Mutating a minibinder against GspF

The starting design is a 92-residue minibinder that lays its β-sheet across an acidic helix of general secretion pathway protein GspF, from a Gammaproteobacteria bacterium. Every structure and every effect on binding described here comes from computation rather than experiment.

Target sequence: MMKRPATLEKYIDLVEQALFEVEELRFSVEFDEEFMEGALNFVDILEQQLTDLLSSLKEDRYEFGNEDLPFMTIVKGQSNLILPFKGLLNLINNTHRKGLETAAE

Starting design: SNLYMSYYYSDEEFREYFGENFFRGSVLVDESMKDLIDKVFSILLEAAIKHGVKLESEPDEFLGKPKYRFAFEGNDVDVLFDIVDRVRALVQ

The two are predicted to dock like this:
């Protein structure tokens, strides 16, 4: 996940992928309850925050900004062992703060 | 998107904590994409037969749309990378 998306459609794709990762994390919690206990505290919150972002993008209410998205609190607080898709979440946040990638030149 | 894929595998930090090599992954495909479902199944079934990859599949729903979900796990990360490359090739 190195380049910011160049289009709104691709940005939406990243957020949808992140929601899929949350679904997979939820399955992991149910499968390995003892190992994944830490994820129980944030999975619902992360899902809601990403769902809200997705809705704003699809409903044309979204605005880029210069502050972190709400889910960055979760990203900063969890290890890579529990939250293995931090890279994707960072990319989504960087896109929020820096805008879409310009055409390569 | 017609297909989503997620996977994780042991790295140095993970092995220190859990003491094992492993991979786990999932592929989610639109239920309407029957040919794509069959192709993903063929790739994963081959991995299950040849390399002992554990494979499960079930209907699912994602973002309000019916899907078909494949879940797989194993121990050889080279097998994981082969699966990932072959699945990616289906959507390119």

Binder residues Y4, S6, L28 and F62 gather around target F20. Beside them, binder S26 and R69 make polar contacts with target E24, while the binder's first helix rests on target F35 and L81. This is the initial working design.

The combination S6M, F14K and F62Q greatly weakens predicted binding. Binder S6 had hydrogen-bonded to target E21, F14 had covered target F35 and L81, and F62 had covered target L19 and F20. The variant cannot be placed reliably, plausibly because two hydrophobic contacts turn polar at once.

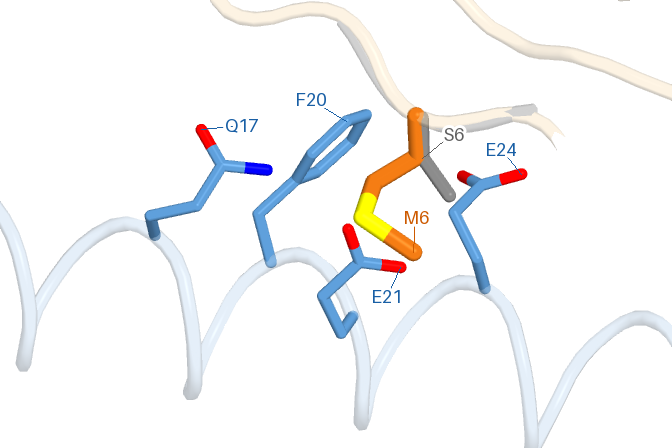
S6M overlaid on the earlier pose near target Q17, F20, E21 and E24, with the old side chain gray, the new one orange and target residues blue. The close-ups each come from a single predicted structure, whose polar contacts are dashed; the discussion ignores those that don't recur across predictions.

In the F18S, R24K and R69H variant, the modelled interaction is much weaker. Binder F18 had touched target F35, R24 had hydrogen-bonded to target S28, and R69 had formed a salt bridge with target E24 while lying against target F27. No dependable pose emerges, and the shorter replacements may fail to reach these partners.

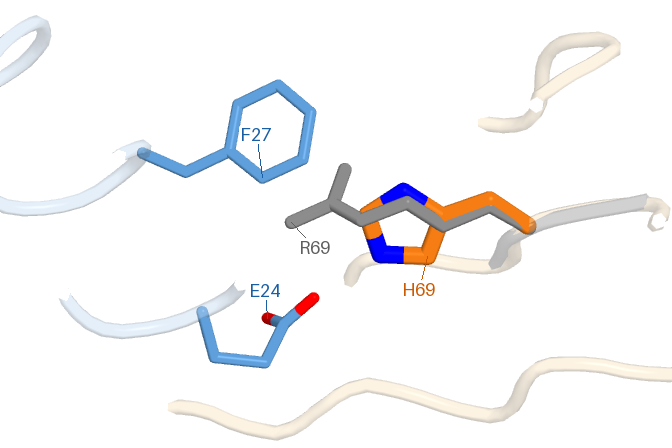
R69H overlaid on the earlier pose, beside target E24 and F27.

With L28N, D60E and F62I, the binder is expected to bind far less tightly. Its placement is uncertain, but the chemistry suggests a cause: two hydrophobic neighbors of target F20 change, one becoming polar and the other losing its ring. Binder position 60, close to target E23, also keeps its negative charge.

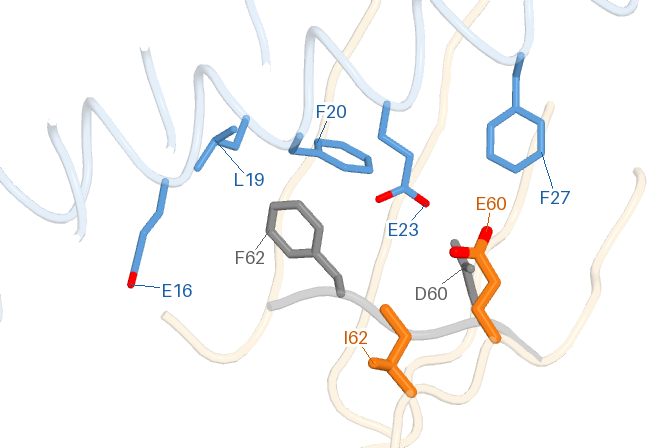
F62I and D60E overlaid on the earlier pose, near target L19, F20 and E23.

Swapping in Y4R, Y17E and A47P gives a stronger predicted binder. On the first strand, Y4 had hydrogen-bonded to target E16. Arginine preserves the packing against target E16, Q17 and F20, and adds salt bridges to target D13 and E16 and hydrogen bonds to target Q17 and the D13 backbone. Binder S6 also gains contact with target E24.

In the binder's helices, position 17 loses target L81 and only grazes target F35, while position 47 has no lasting contact before or after. Charge pairing by R4 is the likeliest source of the gain, although it is not tested alone. All three mutations enter the working design.

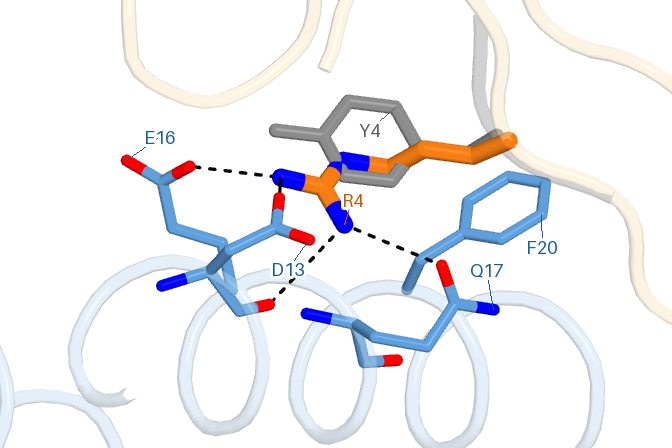
Y4R beside target D13, E16, Q17 and F20.

According to the prediction, the E12S variant binds far worse than the working design. Binder E12, in the first helix, had no stable contact with the target, yet the variant lacks a reliable pose. The contacts do not explain this result.

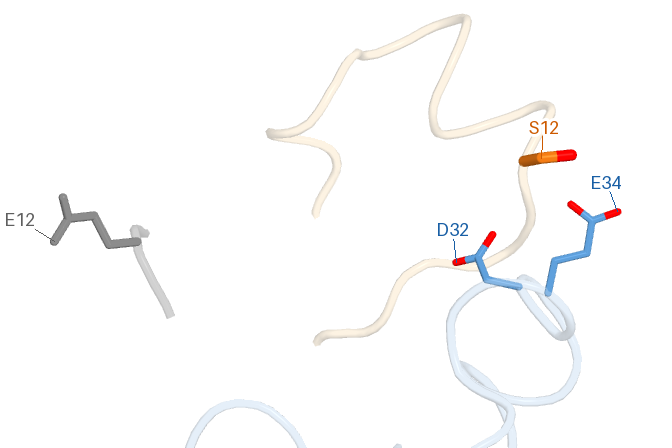
E12S overlaid on the earlier pose, near target D32 and E34.

Introduced into the working design, E13G produces a large loss in computed binding. Binder E13 had only brushed target L81; glycine makes no lasting contact, and the binder shifts on the target. Because glycine favors helices poorly, a loosened first helix is one possible cause.

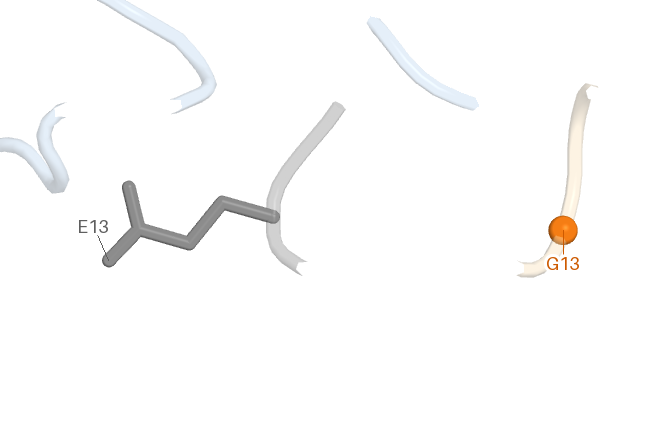
E13G, with the old binder overlaid on the new pose.

Together, S6G, F14H and L28I sharply weaken predicted binding. Binder S6 and L28 had both pressed against target F20, with S6 also engaging target E21 and E24, and F14 had lightly touched target L81. The binder moves and all three positions lose contact, so the blame cannot be apportioned.

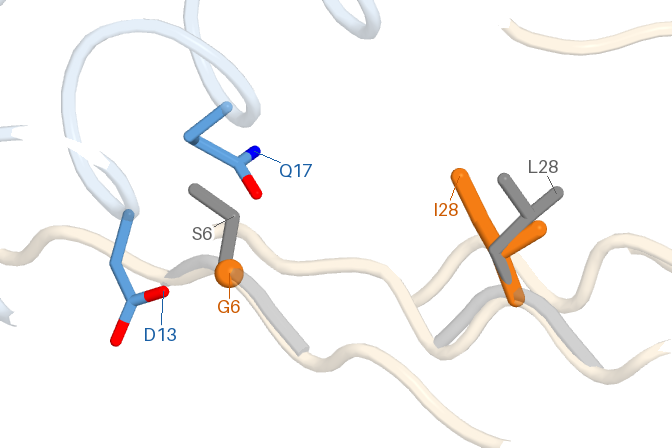
S6G and L28I near target D13 and Q17, with the old binder overlaid on the new pose.

In the F41Y variant, the modelled interaction is strengthened. The mutation adds a hydroxyl group in the binder's second helix, where neither residue holds a contact with the target. The contacts offer no explanation, and the effect may be indirect. Y41 joins the working design.

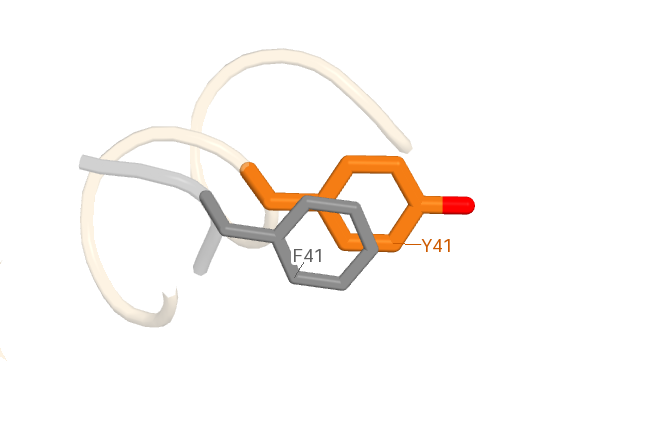
F41Y, with no target residue near enough to draw.

With M5S, F62W and R69N, the binder is expected to bind much less tightly. Binder M5 had hydrogen-bonded to target Q17 through its backbone, which serine could in principle still do. Tryptophan, however, may crowd target L19 and F20, and asparagine cannot form the salt bridge to target E24. There is no trustworthy pose in which to check these ideas.

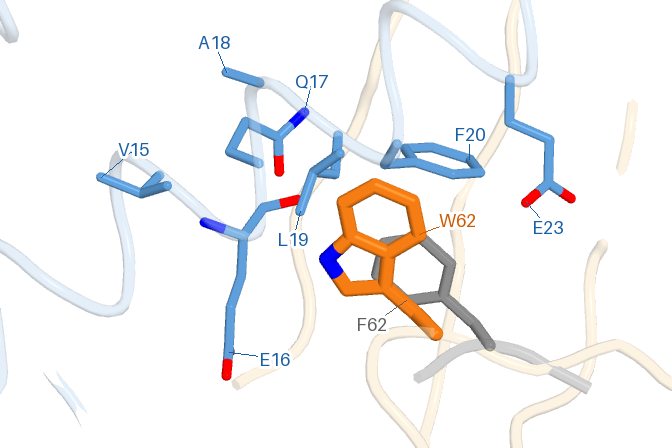
F62W overlaid on the earlier pose, near target E16, L19, F20 and E23.

Swapping in L63A leaves a far weaker predicted binder. From a binder loop, L63 had reached target E16 and L54, and alanine holds neither contact. This mutation stands alone, so the loss belongs to position 63 and probably reflects the missing packing of the larger side chain.

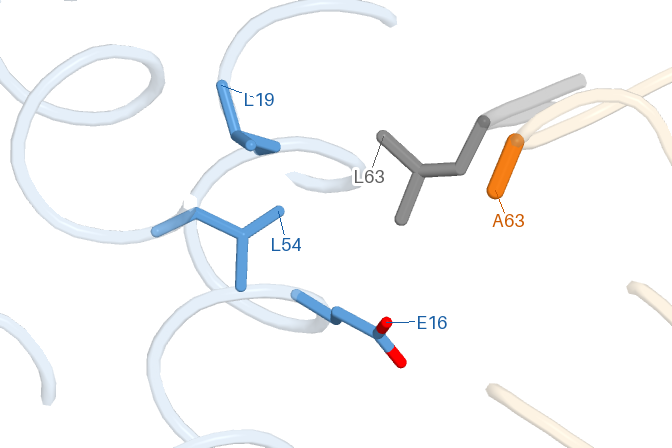
L63A beside target E16, L19 and L54.

According to the prediction, the S1Y, L28F and F62V variant binds far worse than the working design. Binder S1 had merely skimmed target D13, whereas L28 and F62 had both met target F20. The pose is unresolved, but since both of these positions stay hydrophobic, shape may matter as well as hydrophobicity.

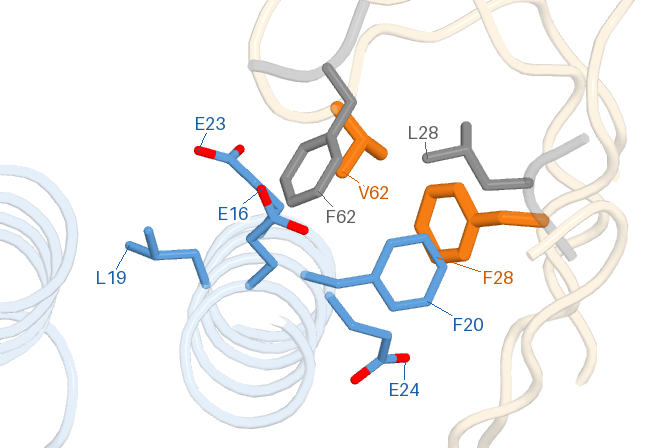
F62V and L28F near target L19, F20, E23 and E24.

Introduced into the working design, S6Q, D60N and R69A produce a large loss in computed binding. Neutralizing binder D60 should ease repulsion from target E23. Against that, alanine cannot replace R69 at target E24 and F27, and glutamine may be too long for the space S6 filled beside target F20. The variant has no well-defined placement.

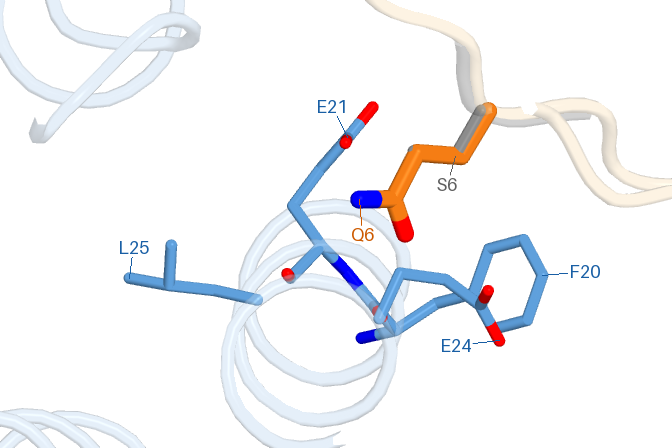
S6Q overlaid on the earlier pose, near target F20, E21, E24 and L25.

The set F14N, S26P and R69N greatly weakens predicted binding. In the working design, F14 rests on target F35, while S26 and R69 both hold target E24. No convincing pose remains. Proline may distort the binder's second strand, and the salt bridge is again forfeited.

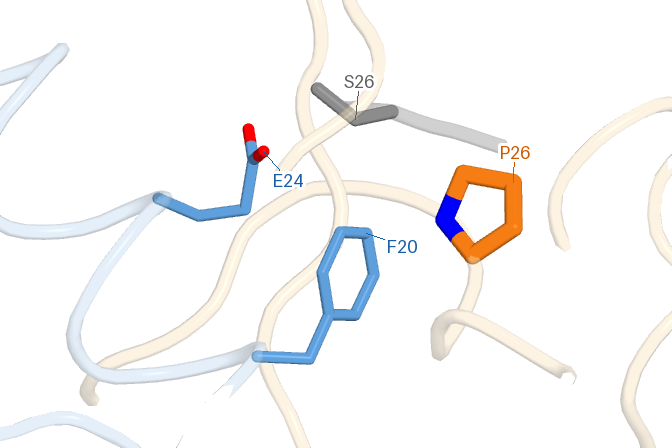
S26P overlaid on the earlier pose, beside target F20 and E24.

In the S26A, D60T and D78S variant, the modelled interaction is stronger. Binder A26 gives up the hydrogen bond to target E24 but still sits against it, so that bond appears dispensable. Binder T60 makes only glancing contact with target E23, where aspartate had brought two negative charges together. Position 78, in the binder's third helix, has no lasting target contact either way. Reduced repulsion from an acidic surface is a reasonable reading, though no mutation is isolated. All three are carried forward.

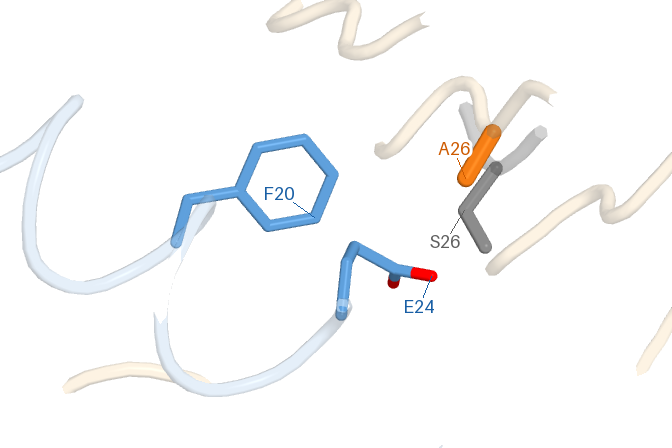
S26A beside target F20 and E24.

With R4L, A26R and F62W, the binder is expected to bind far less tightly. Binder L4 touches target Q17 and F20 but loses the salt bridges to target D13 and E16. Binder W62 keeps target L19 and F20 and adds target E23. Binder R26 lies against target F20 and forms a salt bridge with target E24, yet R69 loses target E24 and F27, and binder Y8 loses target P84. The new arginine may simply displace R69, showing how one added contact can cost others.

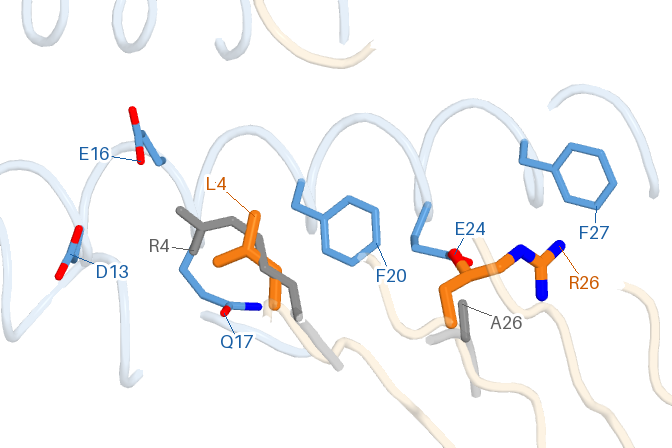
R4L and A26R near target D13, E16, F20, E24 and F27.

Swapping in M5L, A26G and R69G leaves a much weaker predicted binder. Leucine could retain the backbone bond to target Q17, but the glycines remove the side chains that met target E24 and F27 and may destabilize the sheet. The variant cannot be positioned with confidence.

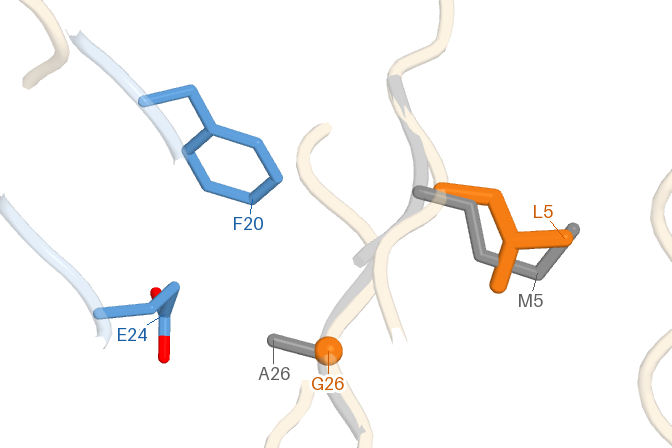
M5L and A26G overlaid on the earlier pose, near target F20 and E24.

The best design therefore carries Y4R, Y17E, S26A, F41Y, A47P, D60T and D78S. Its interface is confidently modelled, and it is predicted to bind far better than the starting design.

Final design: SNLRMSYYYSDEEFREEFGENFFRGAVLVDESMKDLIDKVYSILLEPAIKHGVKLESEPTEFLGKPKYRFAFEGNDVSVLFDIVDRVRALVQ

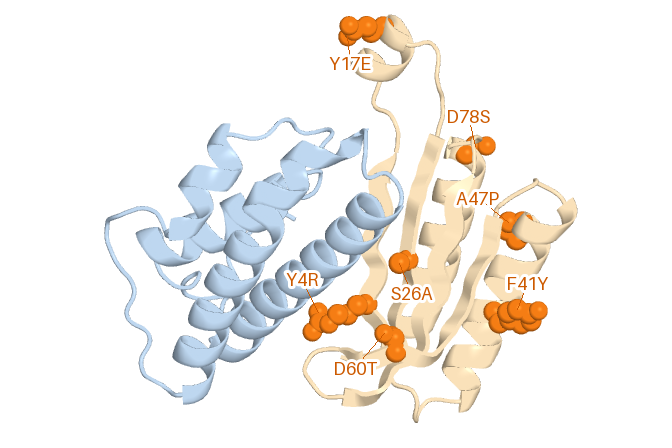
The final complex, with the target pale blue, the binder pale orange and the mutated side chains as orange spheres.

Against this target, the predictions favor a closely fitted hydrophobic patch bordered by positive charge. Binder L28 and F62 cover target F20, with F62 also meeting target L19, and binder L63 supplies the bulk to reach target E16 and L54. Small side chains suit binder positions 6 and 26. Around this patch, binder R4 pairs with target D13 and E16, R69 with target E24, and R24 with target D32, while a neutral residue at binder position 60 faces target E23.

The predictions disfavor shortening binder L63, as well as E12S and E13G in the first helix, despite the scant contact at those two positions. Evidence from combined mutations also argues against removing R4 or R69, reshaping the side chains around target F20, or putting glycine or proline into the contacting strands.